A proline in a surface loop, set among valines and cysteines, marks the binding site on this target, a ferredoxin family protein from Acidithiobacillus. Acidic residues border the hydrophobic patch.

Target sequence: MPHVITENCIMCRYGSCVDVCPVVCFHEGPNFMTIDPAECVDCGICVNACEANAIFPAAQLPPSLAHYQRLNEALSAVWPLVIEASGPLTDADAWNGAIGKLQHLVGRMNHSGG

Starting design, a helical minibinder of 66 residues: QNYNGSPEQLKKIMKRMKKKMKEIAKKDKKLEKKKFKKVISEFKKFYPKEVIEEMEKMEKEIEEEN

The predicted pose of the binder on its target:
């Protein structure tokens, strides 16, 4: 089961997860990061690296965050693969721990017209 | 913890990492070395010395091929 990056990454995008991924499976959006489930080797190294504590194994994904599994898959198909992250967003620390961040996600839903 | 491996999972991780590091090194040797350094530093926190030695051997093989 792959790992999934979830809501607290939105508006933070610290990027430390990218640095430690042995297989380069992270895709970078304007204010979020996603894991390509087809490339993830489920090593778990990124979990402790994430300053936002936003990454879960899919098997341990809280029900309230379950929709992030498909969101990671969908956005990984359209966002660029990155070997090096662009760095934390300017206000990452202020947004770390904020709730209801899905509404702030940028670049979402570019695949509704097939 | 959630990163202990069966021997099978560790074998998969090493194989996939070698493939990716080779791809990066073909394009940019400096970038590959930088990436490997960050990855191995984090793995040292969670994996035994024998695994780290395998990773170092892999990196040496990649350097010799490039």

Every structure and outcome here comes from computation, none from an assay.

The proline is target P22, and binder M17, V39 and F43 gather around it. Along the binder's first helix, I13 rests on target V41 and C43, while K20 meets target V23. The second helix runs from target I83 and E84, past D19 and V20, to I45 and N48. Mutations are always in the binder, and each variant is built on the running best, initially the starting design.

R16->F with Y47->F yields a binder predicted to grip the target far less firmly than the running best. Beforehand, binder R16 hydrogen-bonds to the backbone of target E39 and leans on V41, while binder Y47 touches target I45. The variant cannot be placed reliably, so its contacts are unknown. Both mutations remove hydrogen-bonding groups, and either could be responsible.

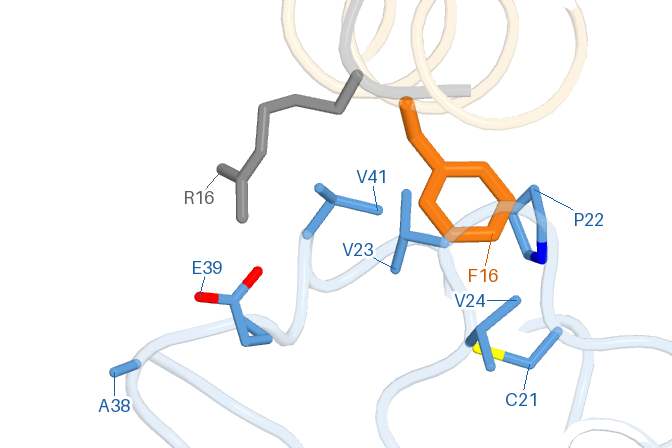
R16->F overlaid on the earlier pose near target V23, E39 and V41, with the old side chain gray, the new one orange and target residues blue. Throughout, dashed lines are the polar contacts of just the one model drawn; the text follows the consensus of the predictions, so the two can differ.

Change: K20->Y and M21->A. Predicted hold on the target: much looser. The tyrosine keeps the lysine's contact with target V23, adds V24 and hydrogen-bonds to E39. The alanine gives up a marginal touch on target P22, and binder K34 loses its salt bridge to target E84. The new contacts look attractive and do not explain the drop; trimming the methionine may weaken the binder's own packing.

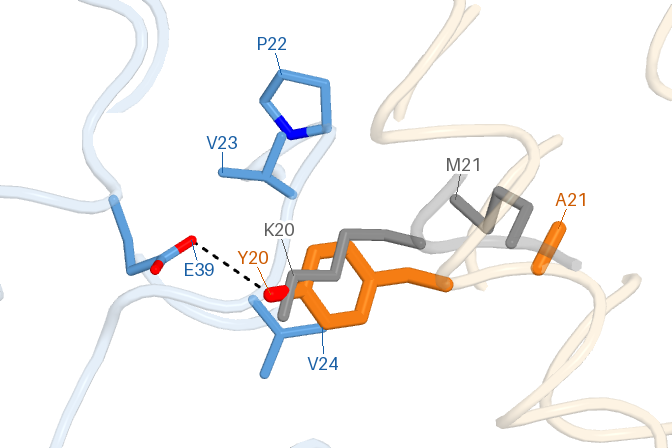
K20->Y and M21->A beside target P22, V23, V24 and E39.

If E42->Q and F46->L are applied, binding is expected to fall sharply. Binder position 42 keeps target V20 but lets go of I45, and position 46 keeps target I45 but no longer reaches N48. Binder Q9 also loses its hydrogen bond to the target V41 backbone. Thinner coverage around target I45 may outweigh the new contacts of binder K20 and K35 with target V24.

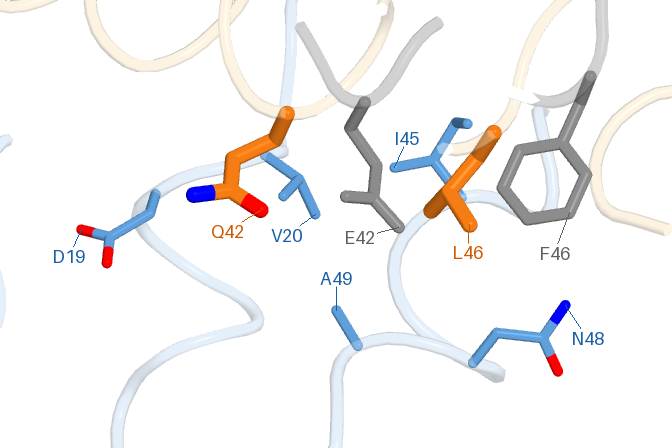
E42->Q and F46->L with target V20, I45 and N48.

Upon I24->M and F43->V, the complex is predicted to form much less readily. In the running best, binder I24 meets target I83, and binder F43 spans target P22 and I45. No dependable arrangement emerges for the variant. Valine is probably too short to bridge that patch and is less comfortable in a helix, though the methionine may share the blame.

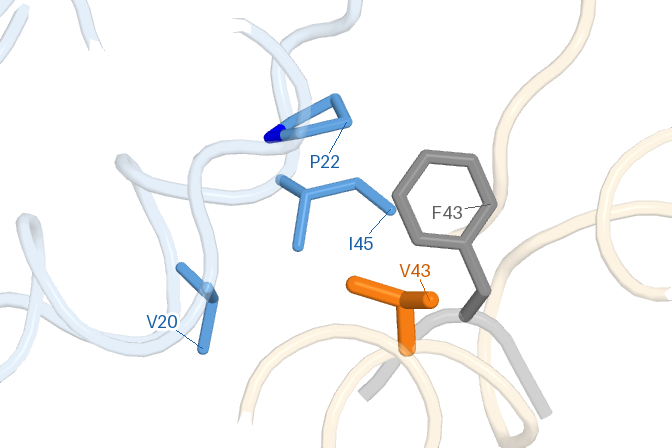
F43->V near target V20, P22 and I45.

I'd call K35->R with F43->L a loser for predicted binding. The arginine retains the lysine's hydrogen bonds to the backbone of target V18 and C21 and adds one to that of I83. The leucine holds target I45 but loses P22. Binder I13 also slips off target C43, and binder F46 off target N48. My reading is that the extra hydrogen bond does not pay for the lost packing.

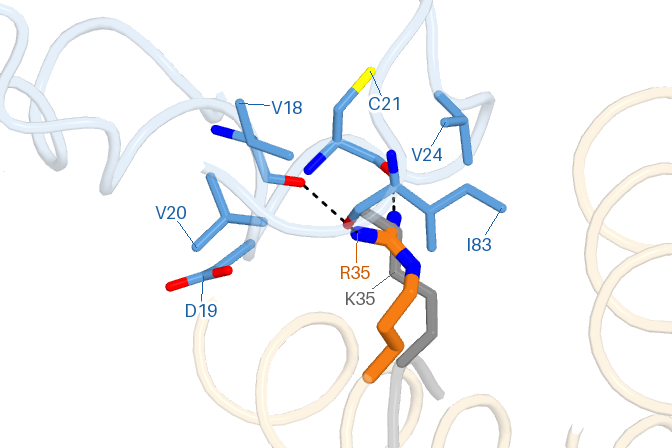
K35->R among target V18, C21 and I83.

M17->Y with K38->E gives a binder whose modelled grip is far weaker than that of the running best. Binder M17 originally lies against target P22, and binder K38 forms a salt bridge with target D19. The variant has no trustworthy placement. A glutamate facing that aspartate should be repelled, and a rigid tyrosine may fit the proline poorly, but the pair does not separate these effects.

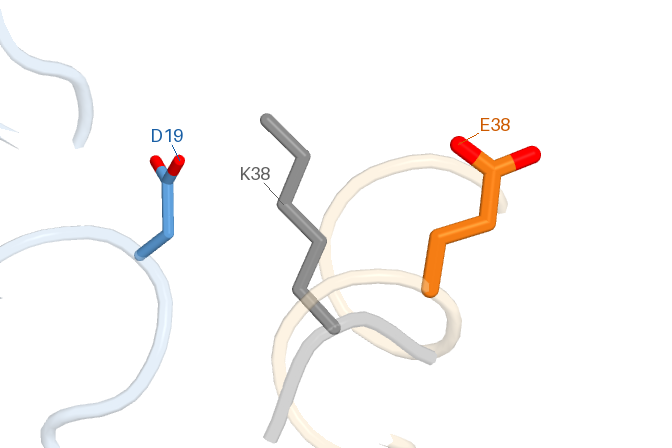
K38->E superimposed on the earlier pose, next to target D19.

Change: I13->A and K20->H. Computed effect on the hold: far looser. Before the mutations, binder I13 covers target V41 and C43, and binder K20 lies along target V23. Where the variant sits is uncertain. Alanine offers much less hydrophobic surface than isoleucine, a plausible cost, while the histidine's share is unknown.

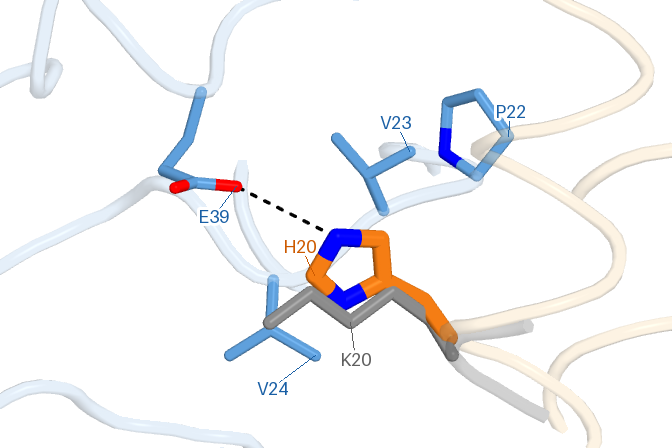
K20->H with target P22, V23, V24 and E39.

If the binder takes I13->F and F43->V, predicted binding goes down steeply. It adopts a different pose, in which position 13 leaves target V41 and C43 for V20, C21 and P22. Binder position 43 keeps only target I45. Adding a ring on one helix while removing one from the other may spoil the shape that matches the original site.

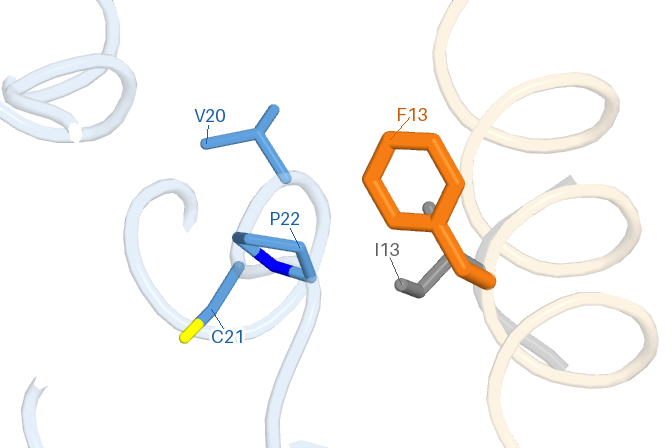
I13->F by target V20, C21 and P22, with the old binder laid onto the new pose.

With K20->D and K35->V, the complex is expected to form far less readily. Binder K20 touches target V23 in the running best, and binder K35 donates hydrogen bonds to the backbone of target V18 and C21. The variant's position is too uncertain to read contacts from. A valine side chain cannot make those bonds, but this pair alone does not tell me which mutation costs more.

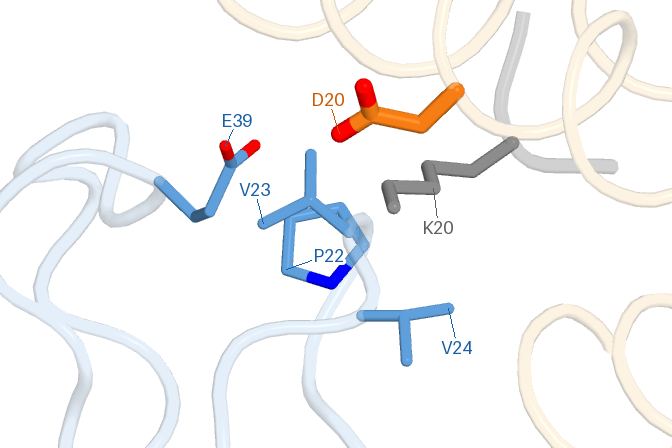
K20->D near target P22, V23, V24 and E39.

I'd call Q9->M with L31->F a heavy loser for modelled binding. Binder Q9 hydrogen-bonds to the backbone of target V41 and D42, whereas methionine finds no lasting contact. The phenylalanine keeps target I83 but drops E84. Elsewhere, binder I24 moves from target I83 to V24, binder K38 loses its salt bridge to target D19, and binder K20 gains one to target E39. Disturbing both ends of the interface may be the cost.

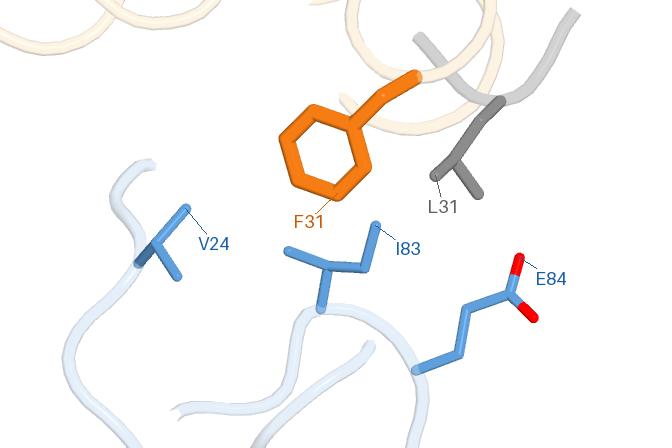
L31->F alongside target V24, I83 and E84.

M14->L with K20->D yields a binder predicted to grip the target more firmly than the running best. Binder position 14 makes no persistent target contact with either side chain. The aspartate keeps target V23, adds V24 and hydrogen-bonds to the V24 backbone, presumably accepting from its amide as lysine cannot. Binder R16 gains target V23, and binder I24 gains target V24. This suggests that K35->V was the trouble in the earlier aspartate variant, although L14 could be helping from within the binder. Both mutations carry forward.

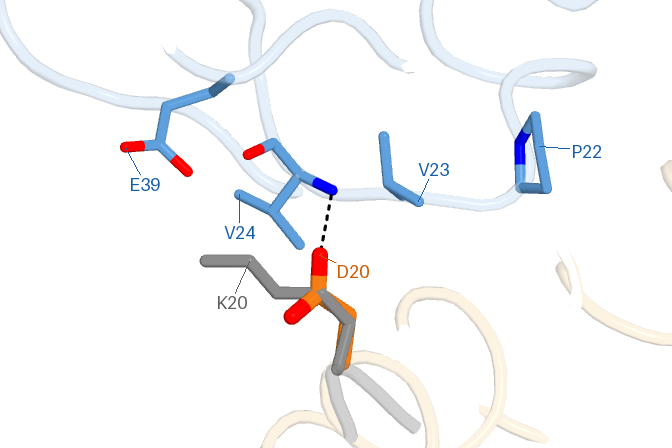
K20->D beside target P22, V23, V24 and E39.

Change: Q9->R and K34->R. Expected hold on the target: much looser. In the running best, binder Q9 hydrogen-bonds to the backbone of target D42, and binder K34 pairs with target E84. The variant settles into no reliable pose. Position 34 keeps its charge, so I suspect the longer, newly charged side chain at position 9, though neither is tested alone.

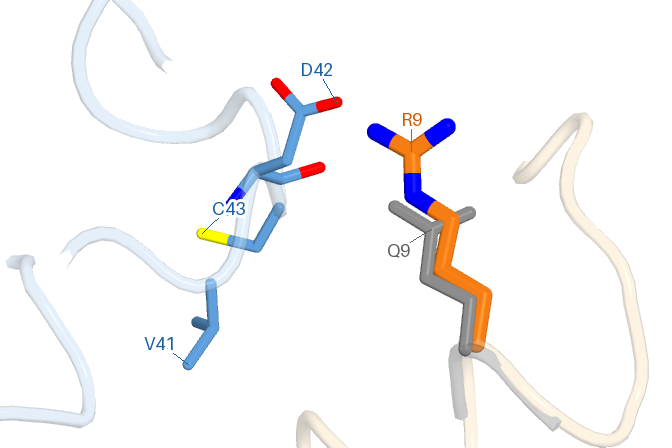
Q9->R placed on the earlier pose, with target V41, D42 and C43.

If Q1->A and E42->T are applied, predicted binding stays about flat. Binder position 1 goes from no regular contact to grazing target N48, and threonine touches target V20 and I45 as the glutamate does. Binder F43 loses target C43. The negative charge at binder position 42 appears dispensable. Neither mutation is kept.

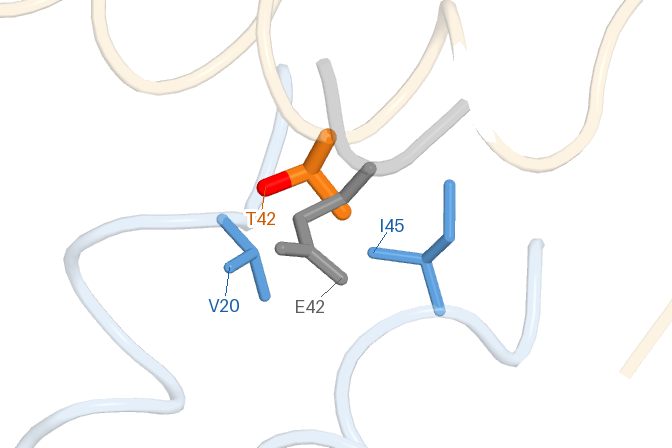
E42->T with target V20 and I45.

Upon D20->F and E42->W, the modelled complex forms much less readily. Phenylalanine still contacts target V23 and V24 but lacks the aspartate's backbone hydrogen bond. Tryptophan extends beyond target V20 and I45 to N48 and A49. The wider coverage does not save the variant; the missing bond, crowding by two large rings, or both may be at fault.

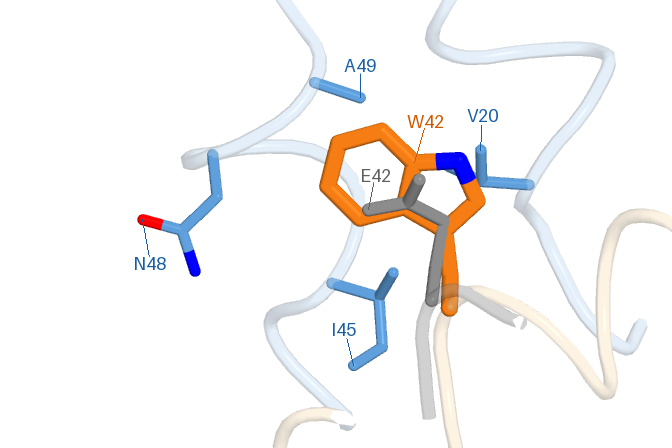
E42->W near target V20, I45, N48 and A49.

I'd call K38->R with E59->K a winner for predicted binding. Like the lysine, the arginine lies against target D19 and V20 and forms a salt bridge with D19. Binder position 59, on the third helix, has no stable target contact before or after. Binder M21 gains target P22, while binder K34 loses its bridge to target E84. These contacts do not clearly explain the gain. Arginine's broad charged group may suit the aspartate, or a more positive binder may suit this acidic site. Both mutations join the running best.

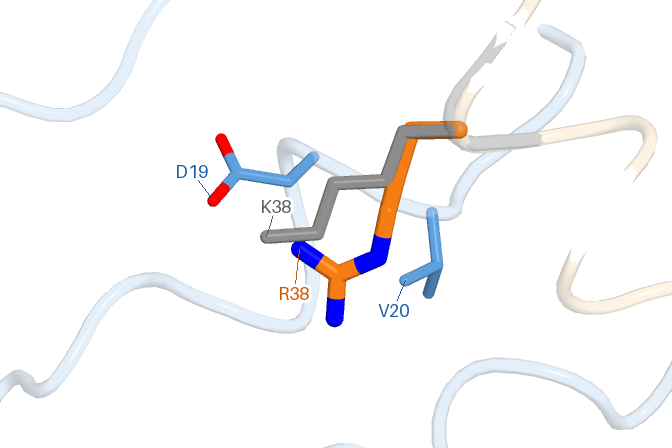
K38->R next to target D19 and V20.

E42->A with E64->A produces a binder expected to grip about as firmly as the running best. Alanine preserves the glutamate's contact with target V20, and binder position 64 stays out of the interface. Binder K34 regains its bridge to target E84, while binder R38 loses target V20. Again, a small side chain seems sufficient at position 42. The running best is unchanged.

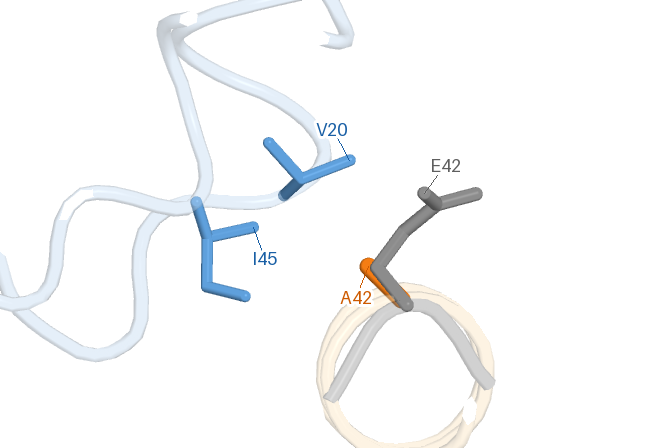
E42->A beside target V20 and I45.

Change: R16->E and E63->L. Predicted hold: far looser. In the running best, binder R16 rests on target V23 and V41 and engages E39 through both a backbone hydrogen bond and a salt bridge. Binder E63 has no consistent target contact. The variant cannot be positioned with confidence, but reversing the charge opposite target E39 is the likelier cause.

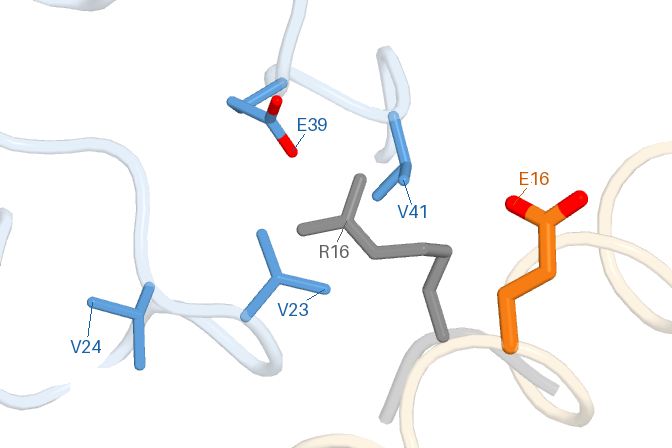
R16->E overlaid on the earlier pose among target V23, V24, E39 and V41.

If Q9->R and F46->H are introduced, computed binding drops a long way. Beforehand, binder Q9 hydrogen-bonds to the target V41 backbone, and binder F46 covers target I45 and N48. No credible pose is available afterward. Histidine is a more polar partner for the isoleucine, and this repeat loss with arginine at position 9 adds to my suspicion of it.

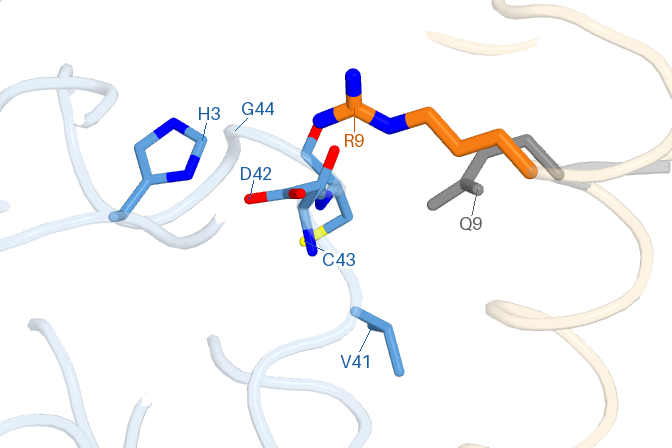
Q9->R set on the earlier pose near target V41, D42 and C43.

Upon Y3->I and E53->K, the complex is predicted to form less readily. Isoleucine touches target C43 as the tyrosine does, and binder position 53 remains outside the interface. The losses lie elsewhere: binder M21, F43 and F46 part from target P22, C43 and N48, respectively, suggesting a subtle shift in fit. Added positive charge evidently does not guarantee a gain, and the variant is dropped.

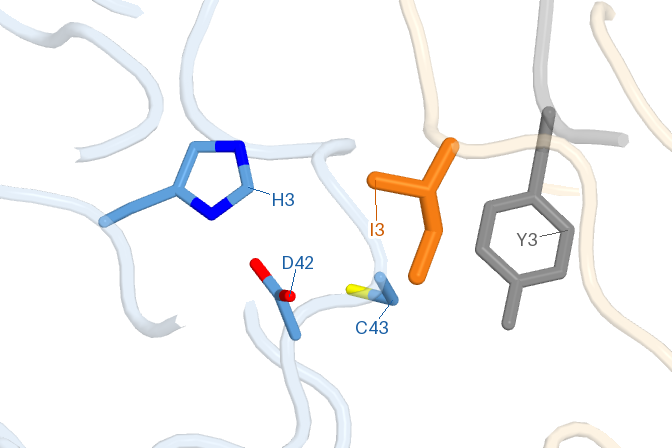
Y3->I with target H3, D42 and C43.

The best design overall carries M14->L, K20->D, K38->R and E59->K, and is predicted to bind better than the start, with a confidently modelled interface.

Final sequence: QNYNGSPEQLKKILKRMKKDMKEIAKKDKKLEKKKFKRVISEFKKFYPKEVIEEMEKMKKEIEEEN

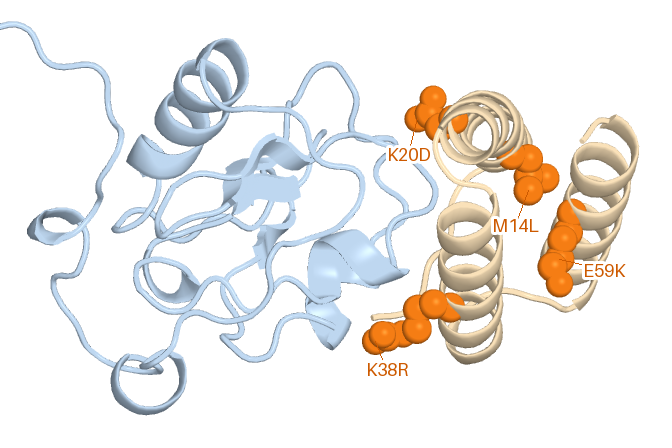
The whole final complex, with the target pale blue, the binder pale orange and the side chains that differ from the start as orange spheres.

The predictions favor a close hydrophobic cover over target P22 and its neighbors. Binder M17, M21, V39 and F43 surround the proline, and the aromatic rings of binder F43, F46 and Y47 meet target I45. Branched aliphatic side chains serve at the flanks, with binder I13 on target V41 and C43, and binder I24 and L31 on target I83.

Around that cover, they favor polar groups matched to particular partners. Binder R16 and R38 supply positive charge opposite target E39 and D19, while binder Q9, D20, K35 and Y47 hydrogen-bond to the target's backbone. Binder D20 shows that an acid can fit even an acidic site when it has a backbone partner. Binder position 42 tolerates alanine or threonine.

The predictions disfavor acids at binder positions 16 and 38, smaller replacements for F43 and F46, rings at position 20, and replacing Q9 or removing the hydrogen-bond donor at position 35. Since every variant pairs two mutations, these preferences remain inferences. Extra contacts from a bulkier side chain are no assurance of better predicted binding.